Mutational analysis of a minibinder against FlaF

The target is the flagellar biosynthesis regulatory protein FlaF from Pseudomonadota.

Target sequence: MMQGANAYAKVARSALSPREAEAAVLLKAAGRLQAFSGQELSSSAGLNEALMFNQKVWTILAGAVADPTNPLPDEIRQNVTNIAVYVFRTIIDVMIEPSARKLDALVSLNHHLAAGLQGSPVPSAS

Starting binder sequence: TEFEKVLKEMNENMKELKEVQEEAEESGEDLSEEIEKLVNKQARMLGYLARESGIYLFYNIYFLA

Predicted complex (target, then binder):
């Protein structure tokens, strides 16, 4: 708690709120992957670097919800874990054999999670 | 109540996702489009529920931003 408060203070009002930072990281990972989406798709150091960044993001997320002190409800924690497994498998598949469909699926998933985190202040949020 | 409605829908979506994943493995049928739709919906609801709870998904996210 104390450690999070210091990081929170640095992010909250100077550059990005913690919620905005969460969405921004997901969108950054998606954007790096999306750069390869409309192009000839082949294995490359650039593609692998983008995939590894997304893997790091999801590894941190999965680790955070695996922590028993995490205040998120068990249903949410289990859902994050389930999605993370899907993400890790898909990343490995693209590294082994680049696939436009699977790359797009990773981009879409990050966009959906980020959109949910940012919440539409309208219409469904309230 | 909105939180509760979305939580219930997320749980139902998770059950469907598990069923579709199991069916794909057992049958060998390519259900990846259906799985992608369910996973995207799950991720959207997950983000929404985290926002509404006021609980952050990441600790120390600052290093990645």
């Amino acid at each position: 708690m104390m450690q999070g408060a210091n990081a929170y203070a640095k992010v909250a009002r100077s550059a990005l709120s913690p919620r905005e930072a969460e969405a921004a990281v997901l969108l950054k990972a998606a954007g790096r992957l999306q750069a390869f989406s409309g192009q000839e798709l082949s294995s490359s150091a650039g593609l692998n670097e983008a995939l590894m960044f997304n893997q790091k993001v999801w590894t941190i997320l999965a680790g955070a919800v695996a922590d028993p002190t995490n205040p998120l409800p068990d249903e949410i924690r289990q859902n994050v874990t389930n999605i993370a497994v899907y993400v890790f498998r898909t990343i490995i598949d693209v590294m082994i054999e680049p696939s436009a469909r699977k790359l797009d699926a990773l981009v879409s998933l990050n966009h959906h999670l980020a959109a949910g985190l940012q919440g539409s202040p309208v219409p469904s949020a309230s | 109540t909105e939180f509760e409605k979305v939580l219930k829908e997320m749980n139902e979506n998770m059950k469907e996702l598990k069923e579709v994943q199991e069916e794909a493995e057992e049958s060998g049928e390519d259900l990846s489009e259906e799985i992608e739709k369910l996973v995207n919906k799950q991720a959207r609801m997950l983000g929404y529920l985290a926002r509404e709870s006021g609980i952050y998904l990441f600790y120390n996210i600052y290093f990645l931003a």

Every structure and effect reported here comes from a computed prediction of the complex, and none is measured.

(1) The first design combines R44T and L57H. Binder Arg44, on helix 2, hydrogen-bonds to target His112 and touches Ala115, while binder Leu57, in the C-terminal loop, meets target Leu61, Leu113 and Leu117 and bonds through its backbone to Glu22. The pair can be thought of as neutral for predicted binding, so the starting sequence remains the current lead. Thr44 bonds to the backbone of target His112, which may compensate for the arginine. His57 only grazes the target, and the contacts do not explain why this costs so little.

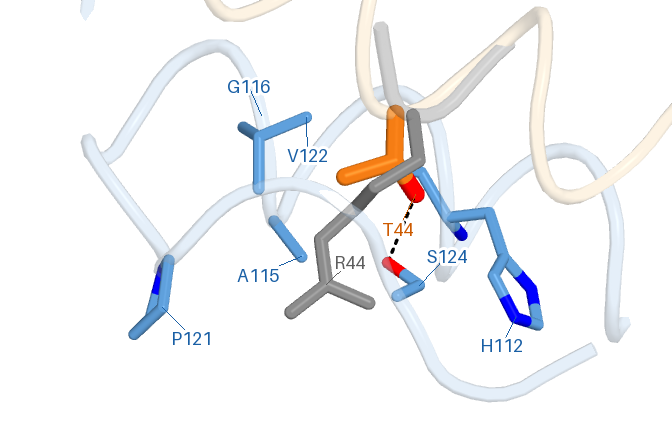
R44T beside target His112 and Ala115, with the old side chain in gray, the new one in orange and target residues in blue. Only one of the repeated predictions is pictured each time, with dashes for its possible hydrogen bonds; the discussion ignores those that don't recur across predictions.

(2) M45Y and L46I alter neighbours on helix 2, where Met45 has no stable partner and Leu46 rests against target Ile76, Val80 and Leu113. The predicted outcome for engagement of FlaF is an improvement, and this design becomes the current lead. Tyr45 reaches target Val122, while Ile46 keeps Val80 and Leu113 and exchanges Ile76 for Asn79. Either the added nonpolar contact or a better fit of the branched isoleucine could be responsible.

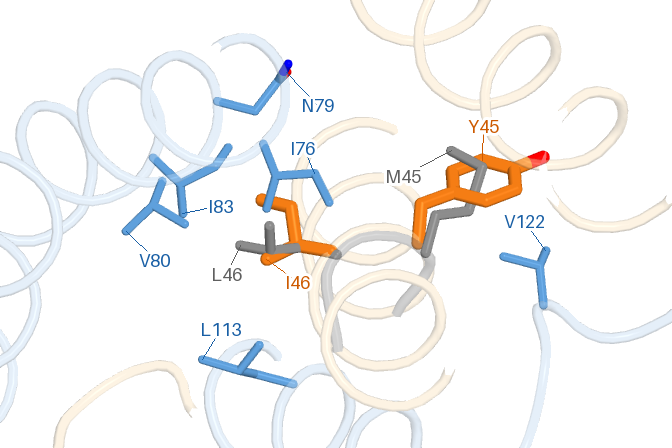
M45Y and L46I with target Ile76, Asn79, Val80, Leu113 and Val122.

(3) A43Y replaces a helix 2 alanine that lies against target Leu109, His112 and Leu113. Should it be made, recognition of the target is expected to deteriorate sharply, and it is not kept. The tyrosine reaches target Trp58 and Ile83, but binder Arg44 loses its bond to the His112 backbone and binder Ile46 parts from Leu113. The ring probably needs more room than the closely seated helix can provide.

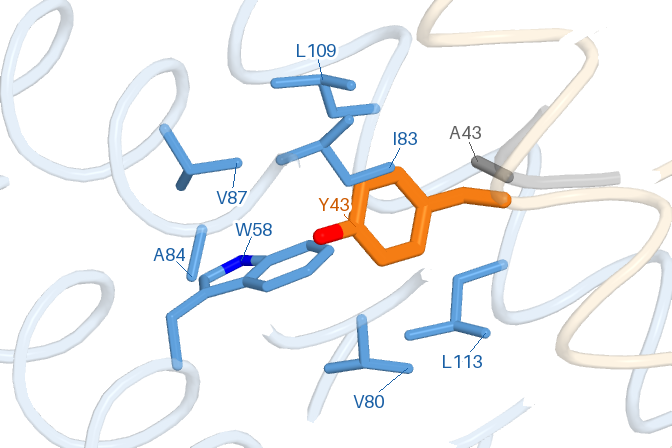
A43Y among target Trp58, Ile83, Leu109 and Leu113.

(4) G47F changes the glycine one turn further along, which only brushes target Leu113, Gly116 and Leu117. Set against the current lead, the design underperforms by a wide margin in the prediction and is dropped. Phe47 contacts all three residues and target Leu61, yet binder Glu36, Asn40 and Ala43 each lose an interaction. Glycine's lack of a side chain seems to be what lets the helix lie close.

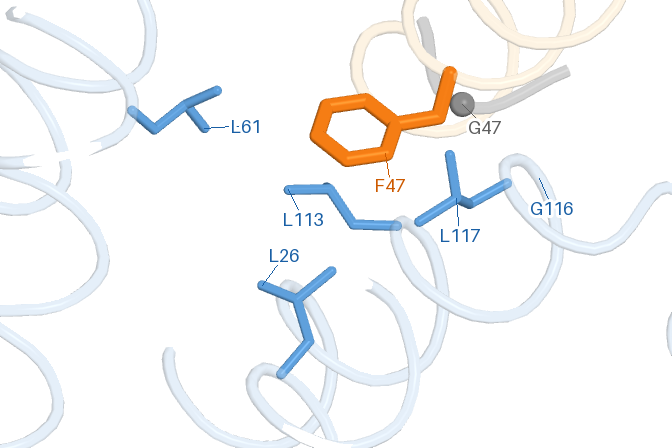
G47F with target Leu61, Leu113, Gly116 and Leu117.

(5) Y56N replaces a loop tyrosine that touches target Pro18, Arg19 and Glu22. With this mutation, the current lead is predicted to be roughly matched as a binder, and it stays in place. Asn56 retains only Pro18, suggesting that the ring's wider coverage contributes little.

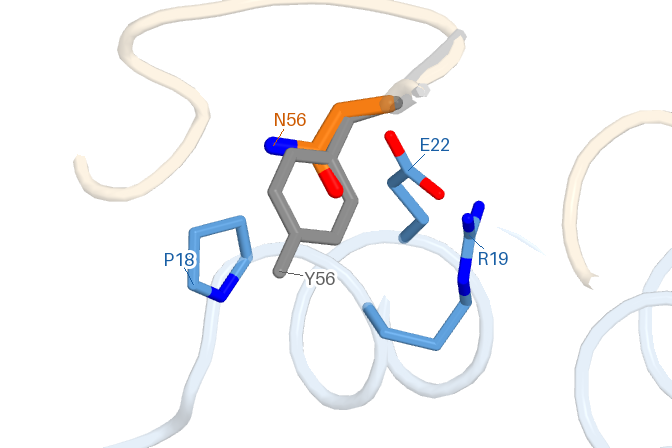
Y56N next to target Pro18, Arg19 and Glu22.

(6) Y45F removes the hydroxyl from the helix 2 tyrosine that leans on target Val122. It is best regarded as neutral for modelled binding, and Tyr45 is retained. Phenylalanine makes the same contact, so whatever this position contributes probably comes from the ring.

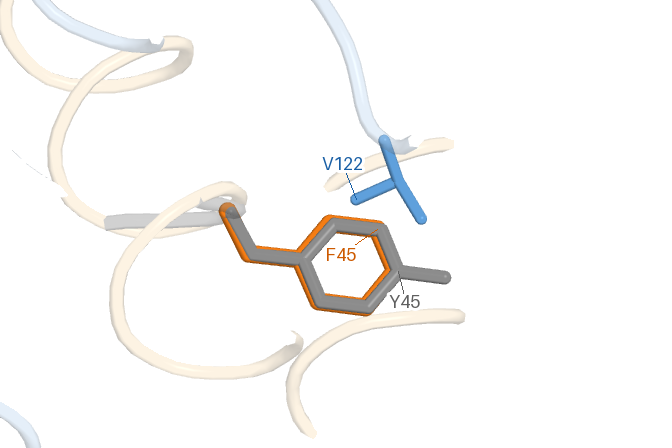
Y45F beside target Val122.

(7) I61F alters a loop isoleucine in contact with target Ala21, Glu22 and Val25. The computed outcome for engagement is essentially no change, and the current lead stands. Phe61 keeps only Glu22, and binder Leu64 loses target Lys56 and Val57, so these particular contacts appear dispensable.

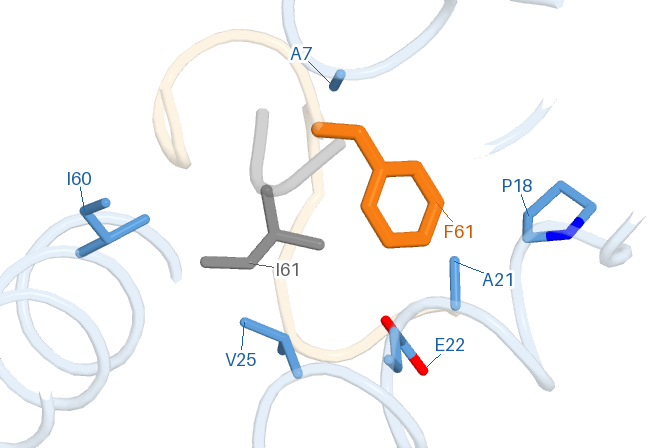
I61F near target Ala21, Glu22 and Val25.

(8) E36Q removes the charge from a helix 2 glutamate that forms a salt bridge with target Arg101 and touches Ala105. Should it be made, recognition is predicted to continue much as before, and Glu36 stays. Gln36 keeps Ala105 but loses Arg101. The salt bridge seems to add little, as is common where water competes for charged groups.

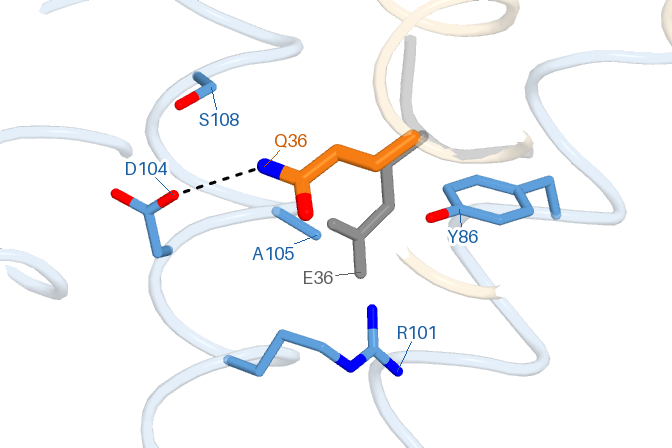
E36Q with target Arg101 and Ala105.

(9) K18M and I61L are introduced together. Lys18, on helix 1, just reaches target Asn82, and Ile61 lies against target Ala21, Glu22 and Val25. In predicted standing the pair is about level with the current lead, and it is not adopted. Neither new side chain holds a stable contact, while binder Phe58 picks up target Val25. Both positions appear tolerant, perhaps helped by that adjustment.

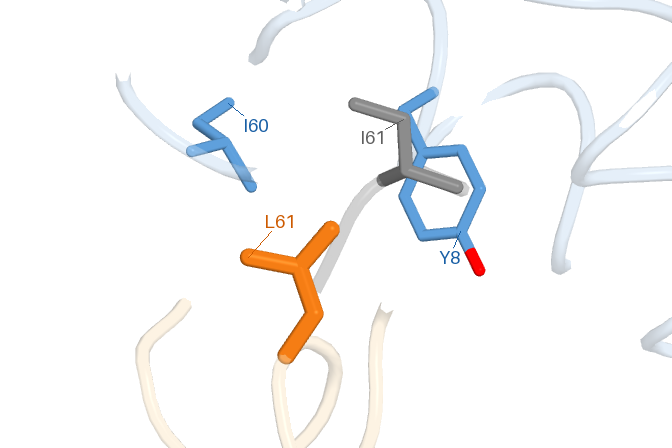
I61L with target Tyr8 and Ile60, the previous binder superimposed on the new pose.

(10) A65I enlarges the binder's last residue, an alanine in glancing contact with target Val25 and Lys28. If it goes ahead, the current lead is predicted to be outperformed as a binder, so this design takes its place. Ile65 lies against target Leu16, Ala21 and Val25, and its backbone hydrogen-bonds to Lys28. The larger aliphatic group plausibly fastens the chain end to a nonpolar patch that alanine cannot cover.

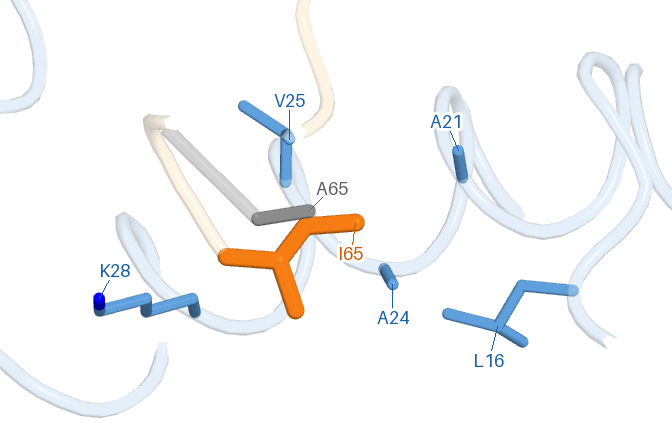
A65I among target Leu16, Ala21, Val25 and Lys28.

(11) R44H replaces the helix 2 arginine, which now hydrogen-bonds to the side chain and backbone of target His112 and touches Ala115, Pro121 and Val122. The mutation can be viewed as neutral for predicted binding and is not carried forward. His44 still bonds to target His112 and also bonds to the backbone of Ser120. As with threonine earlier, a polar group able to engage His112 may be sufficient.

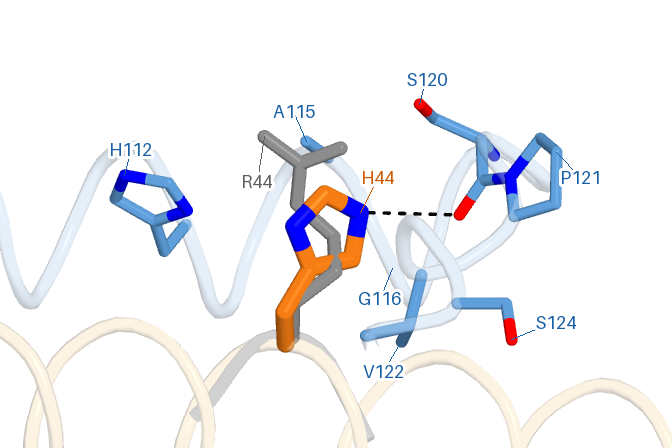
R44H with target His112, Ala115, Ser120 and Val122.

(12) Y56Q again changes the loop tyrosine lying across target Pro18, Arg19 and Glu22. The modelled outcome for engagement is no appreciable change, leaving the current lead in place. Gln56 touches only Pro18, as asparagine does, which supports the inference that an aromatic ring is unnecessary here.

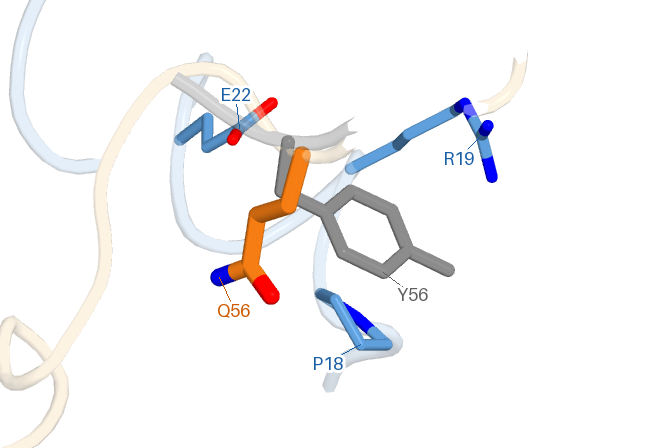
Y56Q beside target Pro18, Arg19 and Glu22.

(13) I46V and L64V shorten two side chains. Ile46, on helix 2, meets target Asn79, Val80 and Leu113, while Leu64, in the loop, contacts target Val25, Phe53, Lys56 and Ile60 and bonds through its backbone to Lys28. Should both be made, recognition is expected to deteriorate, and they are set aside. Val46 loses Asn79, and Val64 loses Phe53, Lys56 and the Lys28 bond. Valine may be too short at either site, but the effects cannot be separated.

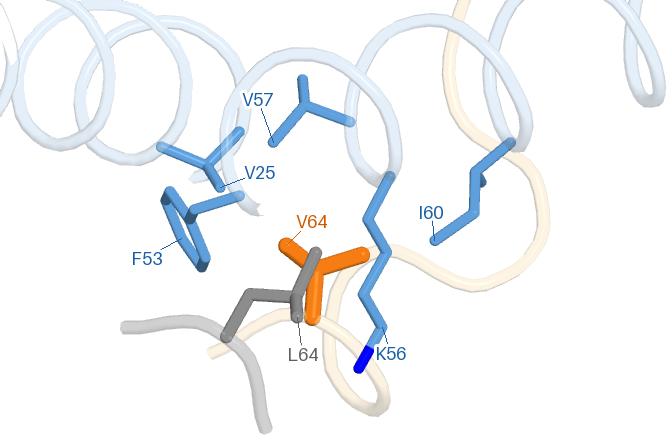
L64V with target Val25, Phe53, Lys56 and Ile60.

(14) K41L and L64K change a helix 2 lysine touching target Val122 and the loop leucine seated among target Val25, Phe53, Lys56 and Ile60. Compared with the current lead, the pair underperforms in the prediction and is discarded. Leu41 shifts to target Pro123, and Lys64 finds no lasting partner. A charge at a largely nonpolar site is a likely cause, although K41L may contribute.

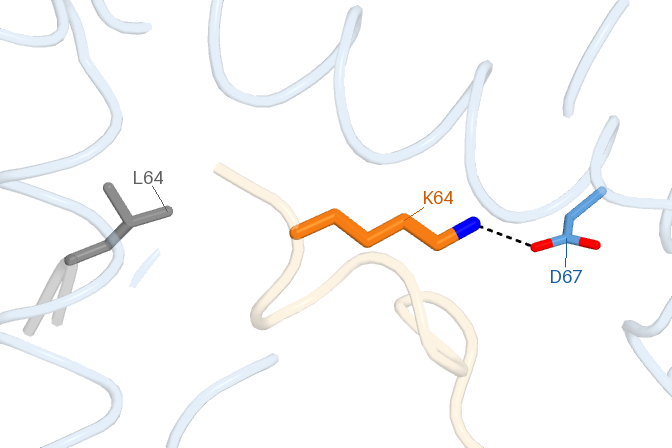
L64K with target Asp67, the previous binder superimposed on the new pose.

(15) Y62P replaces a loop tyrosine that hydrogen-bonds to the backbone of target Leu16 and touches Ala21. If it goes ahead, the current lead is predicted to remain the better binder, so Tyr62 stays. Pro62 makes no stable contact, binder Ile61 leaves target Ala21 and Glu22, and binder Leu64 loses its bond to Lys28. Besides removing the tyrosine's interactions, proline probably redirects the loop by restricting its backbone.

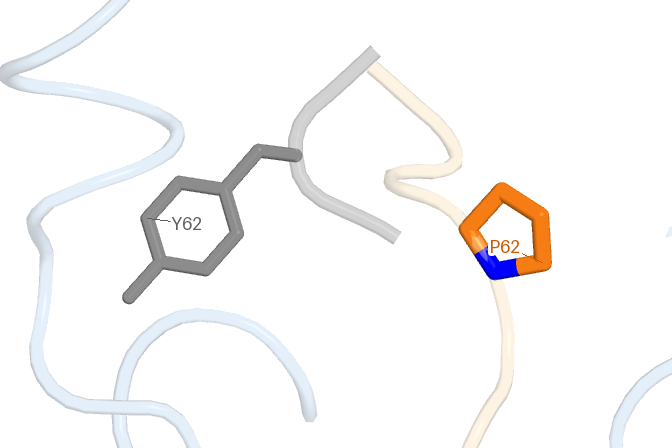
Y62P, with the previous binder superimposed on the new pose and no target residue near enough to draw.

(16) Y45A and A50Y both fall on helix 2, where Tyr45 touches target Val122 and the Ala50 backbone bonds to target Arg19. Together they amount to a downgrade in predicted binding and are not kept. Ala45 loses Val122, whereas Tyr50 keeps the Arg19 bond and adds target Leu72. Binder Tyr62 and Leu64 also lose their hydrogen bonds to the target. The missing ring at position 45, crowding at position 50, or both may be responsible.

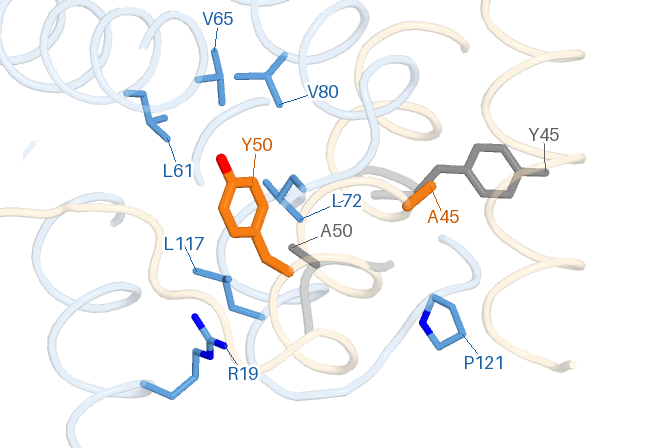
Y45A and A50Y with target Arg19, Leu72, Leu117 and Pro121.

(17) L57E introduces a charge at the loop leucine that contacts target Leu61 and Leu117 and bonds through its backbone to Glu22. The predicted outcome for engagement is little or no change, and the current lead is retained. Glu57 has no stable contact, and binder Asn40, Ala50 and Arg51 lose hydrogen bonds. Binder Phe3 and Leu7 gain target Ile76, which may offset this, but the contacts do not fully explain the result.

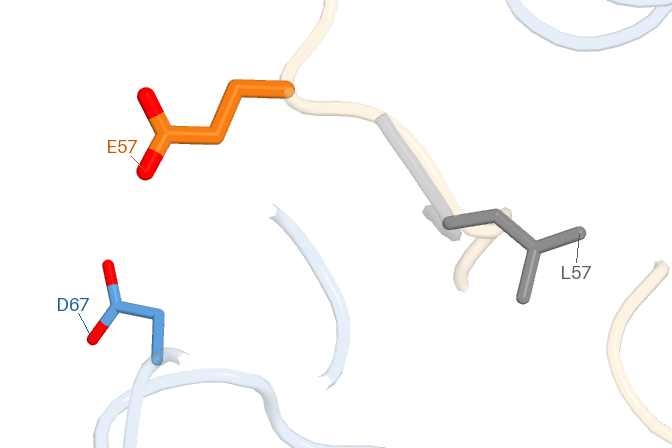
L57E with target Asp67, the previous binder superimposed on the new pose.

The best design overall is design 10, which carries M45Y, L46I and A65I. It is predicted to bind far better than the starting sequence, and its interface is modelled with confidence.

Final binder sequence: TEFEKVLKEMNENMKELKEVQEEAEESGEDLSEEIEKLVNKQARYIGYLARESGIYLFYNIYFLI

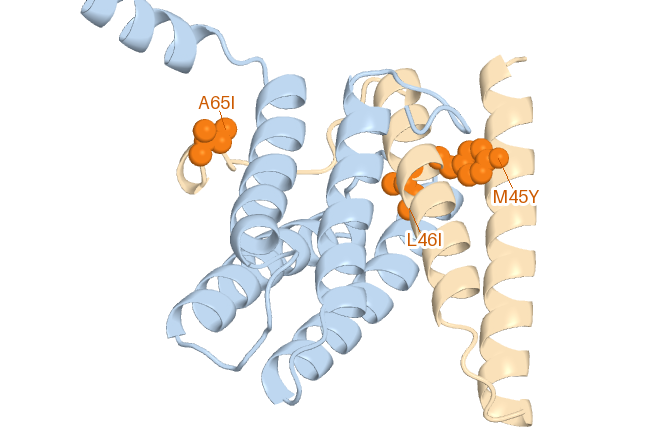
The final complex, with the target in pale blue, the binder in pale orange and the side chains introduced by M45Y, L46I and A65I as orange spheres.

The predictions favour a binder whose second helix lies close against the FlaF surface running from Leu109 to Leu117. That calls for very small residues at binder positions 43 and 47, where aromatic replacements cause the largest predicted losses despite making new contacts. Beside them, the favoured combination is an aromatic ring at position 45, either tyrosine or phenylalanine, facing target Val122, and isoleucine at position 46 against target Val80 and Leu113. Binder position 44 accepts several polar residues that hydrogen-bond to target His112.

The predictions also favour a nonpolar anchor at the binder's C terminus. Ile65, against target Leu16, Ala21 and Val25, is the only gain traced to a single mutation. Tyr62 and Leu64 appear worth preserving with it, though the evidence for Leu64 comes from paired mutations. Binder positions 18, 36, 56, 57 and 61 tolerate the replacements tried, even where contacts disappear. The changes to avoid are bulk at positions 43 and 47 and proline at 62, and, less certainly, valine at 46, valine or lysine at 64, and alanine at 45 combined with tyrosine at 50.